# A nanobody against small, acid-soluble spore protein N

The starting design was a 123-residue nanobody set against a largely helical surface of small, acid-soluble spore protein N from Bacillaceae. All complexes described here were modelled, so structures and binding outcomes alike are predictions, not measurements.

Target sequence: MPYNKNKQQAFQAAQQAYVQLEEAFQQLDEESPDYGHQSKEAHEELNEAEQIIQKAYIVASEHQKRQLDSYSQELAQRKSDLI

Starting nanobody: QWQLVESGGGLVQAGGSLRLSCTASGFTFSTLNMGWYRQTAGNEREWVAFILSDGDTGYADSVKGRFTISRDNAKNTVYLQMNSLKPEDTAVYYCAAINIDFGIGTYNIYDYWGQGTPVTVSS

Residues are numbered sequentially along each chain, not by an antibody scheme. The binder's CDR3 laid I100, F102, I104, Y107 and I109 against target residues between E50 and I83. In CDR2, F50 and L52 covered target K55, I58 and V59, with framework residues Y37 and W47 alongside.

## The aromatic residues of CDR3 and CDR2

Binding-wise, the variant with Y to A at position 107 was predicted to be improved, and it became the running best. The tyrosine had rested on target S72 and Q73 and hydrogen-bonded to the backbone of D69. Alanine kept that packing and bonded to Q73 through its own backbone. Binder I98 and I109 gained contacts with target Y57 and D69 respectively, and binder D111 formed a salt bridge with target K65. Removing the ring may have let the loop settle closer.

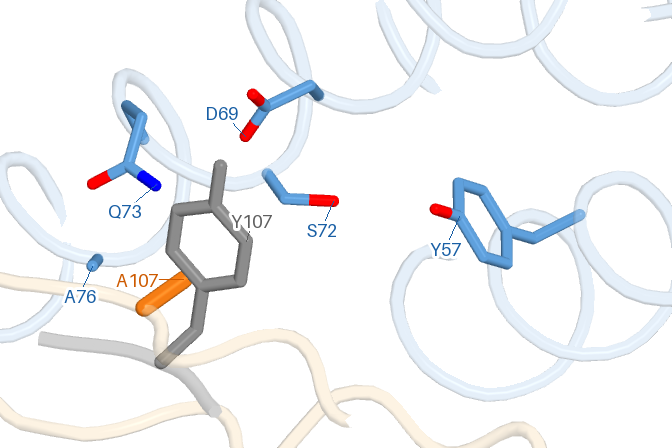
Y to A at position 107 near target D69, S72 and Q73, with the old side chain gray, the new one orange and target residues blue. Here and below, any dashes link polar atoms that lie close in one sampled model; some don't hold up in repeat predictions, and the text doesn't count them.

F to L at position 50 likely made a far poorer binder than the running best. The phenylalanine had lain against target Y3 and I58, whereas the leucine variant could not be placed reliably. Leucine is also hydrophobic, so the ring's breadth probably mattered.

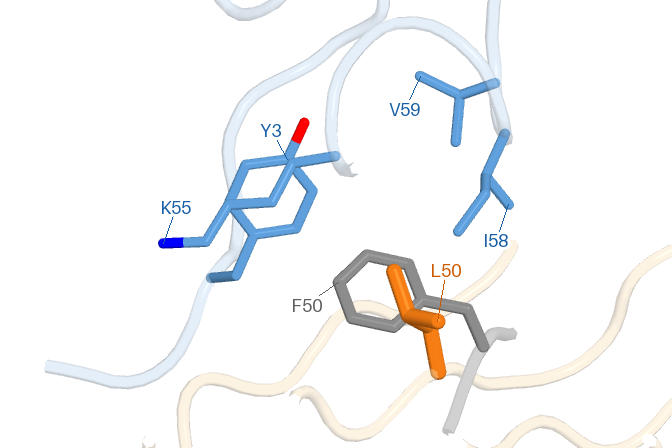
F to L at position 50, beside target Y3, K55, I58 and V59.

Under F to Q at position 102 and G to R at position 103, the interface was predicted to become much weaker. F102 had nestled among target E50, I53, S72 and L75, while G103 only grazed A76 and K79. No dependable binding arrangement emerged. Lost aromatic packing was a plausible cause, though the two mutations were not separated.

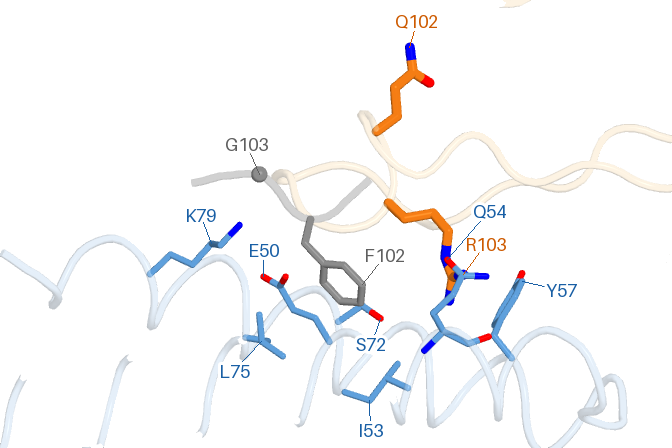
F to Q at position 102 and G to R at position 103, laid onto the earlier pose near target E50, I53, S72 and L75.

## Around target K55 and the CDR3 tip

With D to E at position 56, predicted binding was greatly improved, and the mutation was carried forward. Aspartate had already formed a salt bridge with target K55. Glutamate kept it and also packed against the lysine, suggesting that the extra methylene gave useful reach.

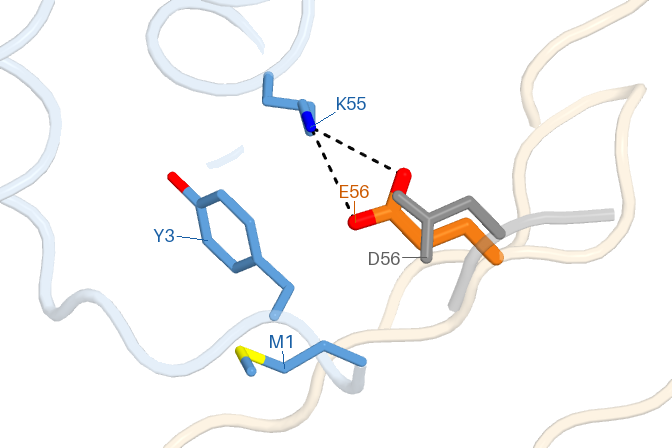
D to E at position 56, with target M1, Y3 and K55.

F to E at position 50, with G to S at position 105, likely gave a much poorer binder than the running best. F50 had covered target Y3, K55, I58 and V59, and the G105 backbone had hydrogen-bonded to target A76 and S80. The variant had no convincing fit. A charge on that hydrophobic patch would probably be costly, but the serine may also have contributed.

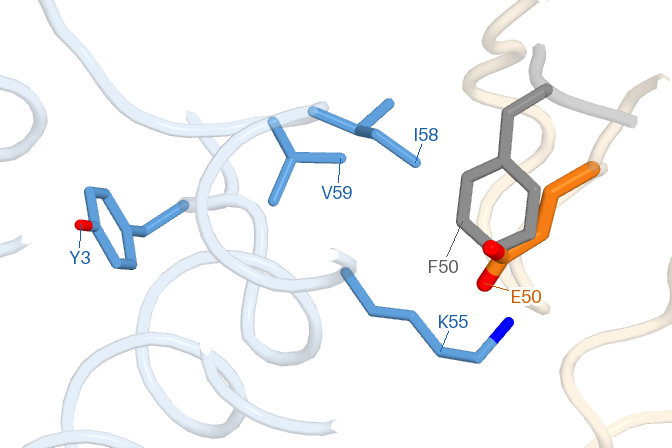
F to E at position 50, facing target Y3, K55, I58 and V59.

Under F to R at position 102 alone, the modelled interface became far weaker. The ring's contacts with target E50, I53, S72 and L75 gave way to an uncertain placement of the whole binder. Although arginine could in principle pair with target E50, the site appeared to need a nonpolar partner for I53 and L75.

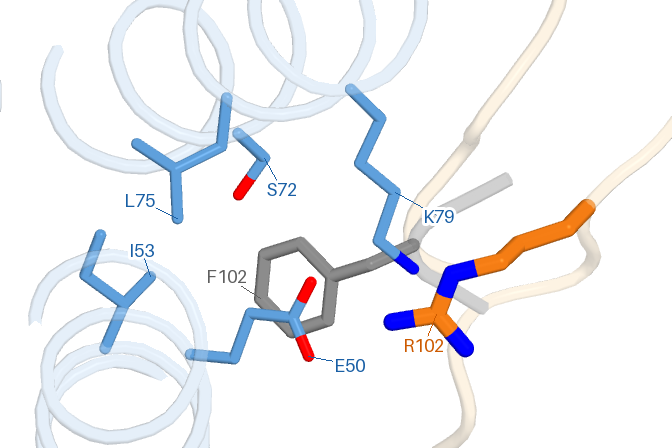
F to R at position 102, laid onto the earlier pose among target E50, I53, S72, L75 and K79.

Binding-wise, the variant with L to E at position 52 was predicted to be severely impaired. Leucine had leaned on target K55, and with glutamate no trustworthy complex was obtained. Lysine has a long hydrocarbon stem, and position 52 may have served to cover that stem rather than meet the charge.

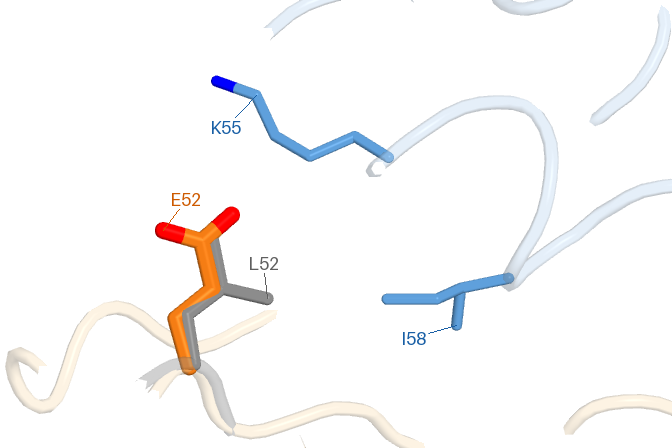
L to E at position 52, laid onto the earlier pose beside target K55 and I58.

## The edges of the contact surface

I to T at position 104 likely left the binder on par with the running best, and it was not retained. Both side chains touched target K79, S80 and I83, so a smaller, more polar branched residue seemed sufficient.

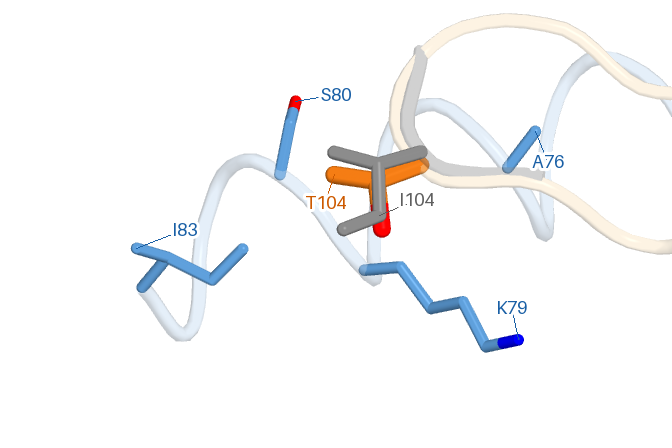
I to T at position 104, with target A76, K79, S80 and I83.

Under T to Q at position 57, the predicted interface became neither stronger nor weaker, and threonine stayed. A glancing contact with target Y3 became a hydrogen bond between backbones, which requires no particular side chain.

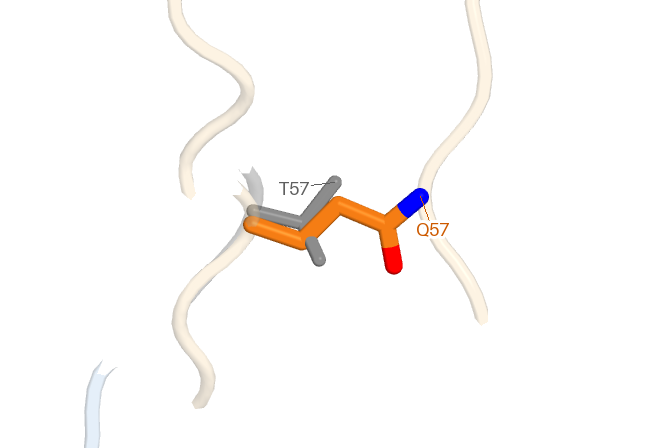
T to Q at position 57, with no target residue close enough to be drawn.

The variant combining N to T at position 108 with D to E at position 111 showed improved predicted binding and became the running best. Position 108 made no lasting target contact before or after. D111 had only brushed target Y57 and K65 in the preceding running best, whereas E111 formed a salt bridge with K65. Longer reach was a reasonable explanation, but neither mutation was tested alone.

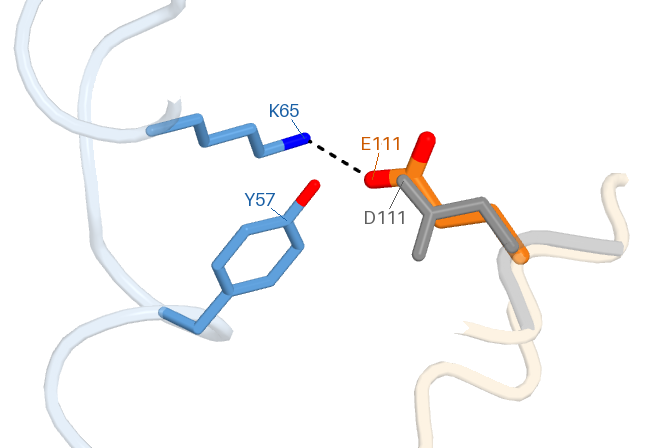
D to E at position 111, near target Y57 and K65.

G to Y at position 103 likely produced a binder level with the running best, and it was set aside. Like glycine, tyrosine scarcely met target A76 and K79. Binder E111 gained a hydrogen bond to target Y57 while F102 lost contact with target I53, changes that may have offset each other.

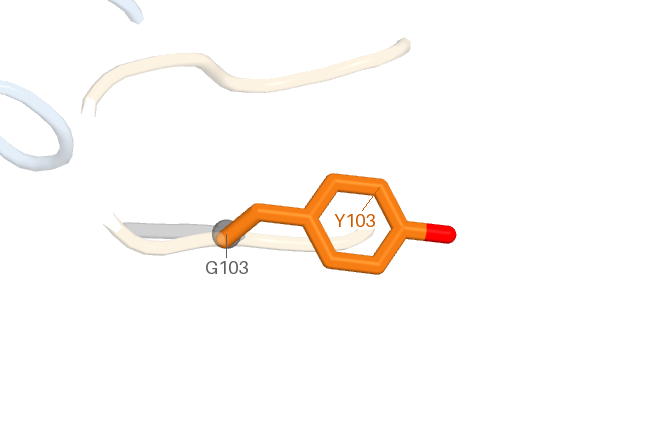
G to Y at position 103, with no target residue near enough to show.

## The surface around target Q54 and I58

Under I to Y at position 100 and G to D at position 105, the interface was expected to become far weaker. I100 had fitted against target I53, Q54 and Y57, and G105 had bonded backbone to backbone with target A76. The variant found no well-defined position. Either larger side chain could have crowded these close contacts.

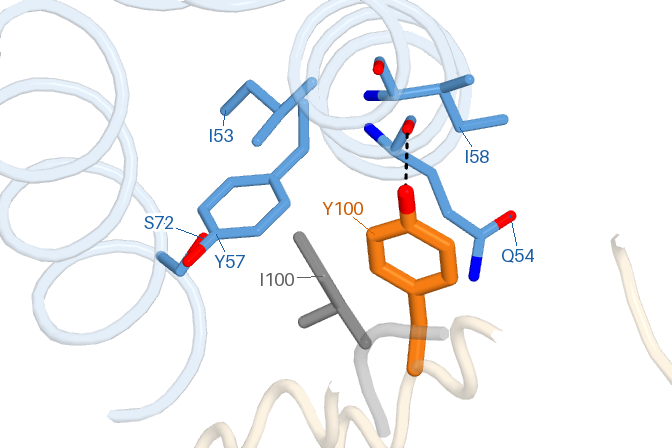
I to Y at position 100, among target I53, Q54, Y57, I58 and S72.

Binding-wise, the variant with N to I at position 99 was computed to be greatly impaired. Asparagine had only skimmed target Q54, and isoleucine made no consistent contact. Although binder F102 gained packing on Q54, N33 lost its hydrogen bond to that residue, and F50 parted from target Y3 and K55. The asparagine may therefore have helped hold the binding loops in shape.

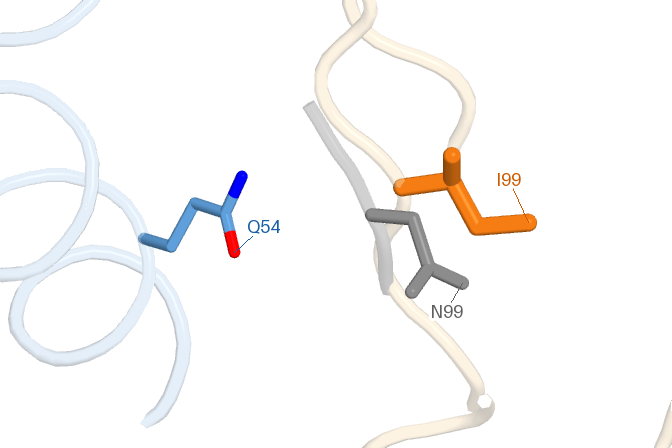
N to I at position 99, beside target Q54.

L to F at position 32, in CDR1, likely gave a binder on par with the running best, and leucine was kept. Neither residue steadily engaged the target. Gains elsewhere, including binder N33 against target I58, came with losses, including the bond from binder E44 to the backbone of target E62.

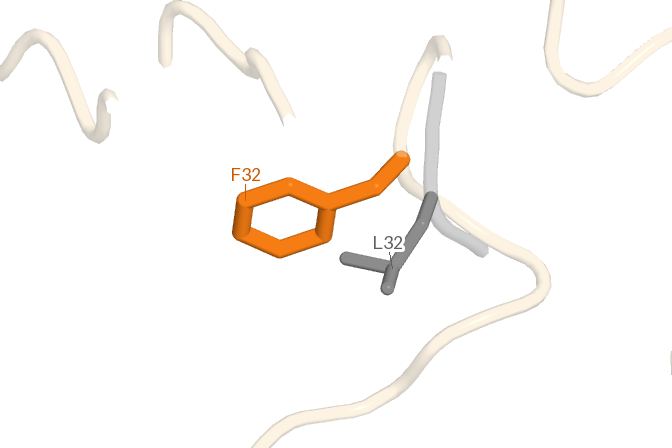
L to F at position 32, with no target residue within drawing distance.

Under L to F at position 52 and I to H at position 100, the modelled interface became much weaker. F52 kept the contact with target K55 and added I58. H100 still touched target Q54 and Y57, but lacked isoleucine's packing on I53 and its backbone hydrogen bond to Q54. Binder N33 and E44 also lost their hydrogen bonds to the target. Either mutation could have been responsible.

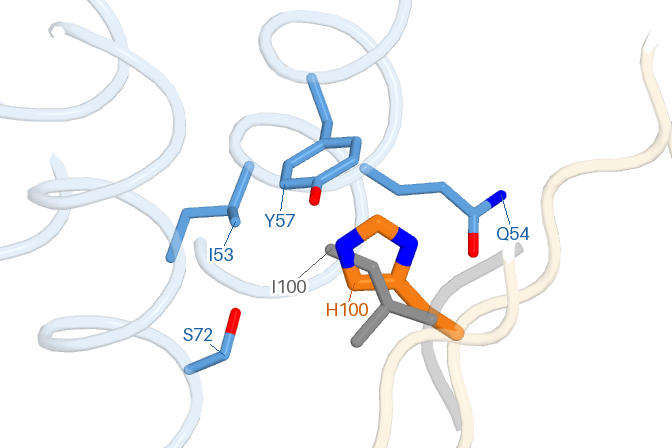
I to H at position 100, with target I53, Q54, Y57 and S72.

With L to Y at position 52 alone, predicted binding was strongly impaired. Tyrosine kept leucine's packing on target K55, bonded to its backbone and reached I58, while binder D54 gained a salt bridge with K55. However, binder F50 lost contact with that lysine, and N33 and E44 lost their bonds to target Q54 and E62. The bulky ring apparently made local gains at the expense of the wider fit.

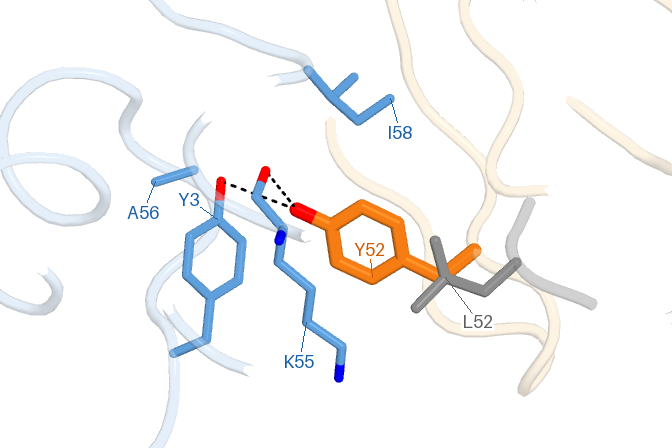
L to Y at position 52, near target Y3, K55, A56 and I58.

E to M at position 56 likely left the binder equal to the running best, so glutamate remained. Methionine gave up the salt bridge with target K55 and lay against target Y3 instead. Since glutamate had surpassed aspartate, reach may have mattered more here than charge.

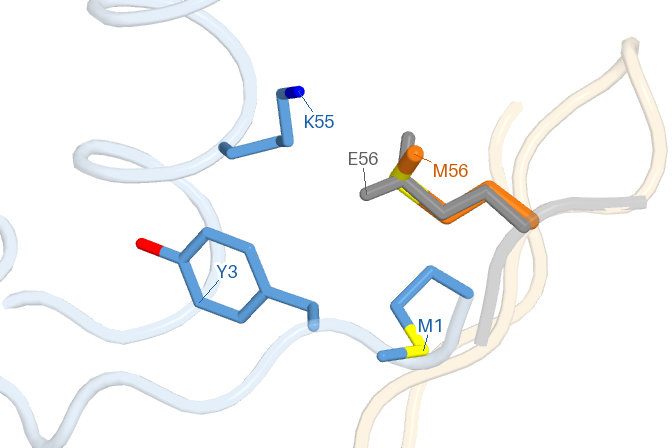
E to M at position 56, with target M1, Y3 and K55.

## The interface as a whole

The best design overall carried Y to A at position 107, D to E at position 56, N to T at position 108 and D to E at position 111. Its interface was modelled with confidence, and it was predicted to bind far better than the starting design.

Final nanobody: QWQLVESGGGLVQAGGSLRLSCTASGFTFSTLNMGWYRQTAGNEREWVAFILSDGETGYADSVKGRFTISRDNAKNTVYLQMNSLKPEDTAVYYCAAINIDFGIGTATIYEYWGQGTPVTVSS

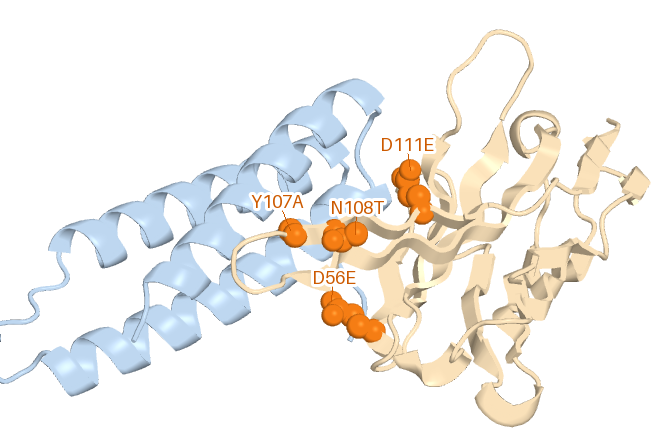
The final complex, with the target pale blue, the binder pale orange and side chains that differ from the start as orange spheres.

The predictions favored a closely fitted hydrophobic core in the binder: phenylalanine at 50 over target I58 and V59, leucine at 52 against K55, isoleucine at 100 against I53 and Y57, and phenylalanine at 102 beside I53 and L75. Around it, they favored a small residue at 107, a long side chain such as glutamate or methionine at 56, and glutamate at 111 reaching target K65, tested only alongside threonine at 108. Binder positions 32, 57, 103 and 104 tolerated the single mutations tried.

The models argued against charged replacements in the core, a smaller side chain at 50, an aromatic ring at 52 and isoleucine in place of N99. Rings at 100 and replacements for G105 also looked unfavorable, although that evidence came only from paired mutations.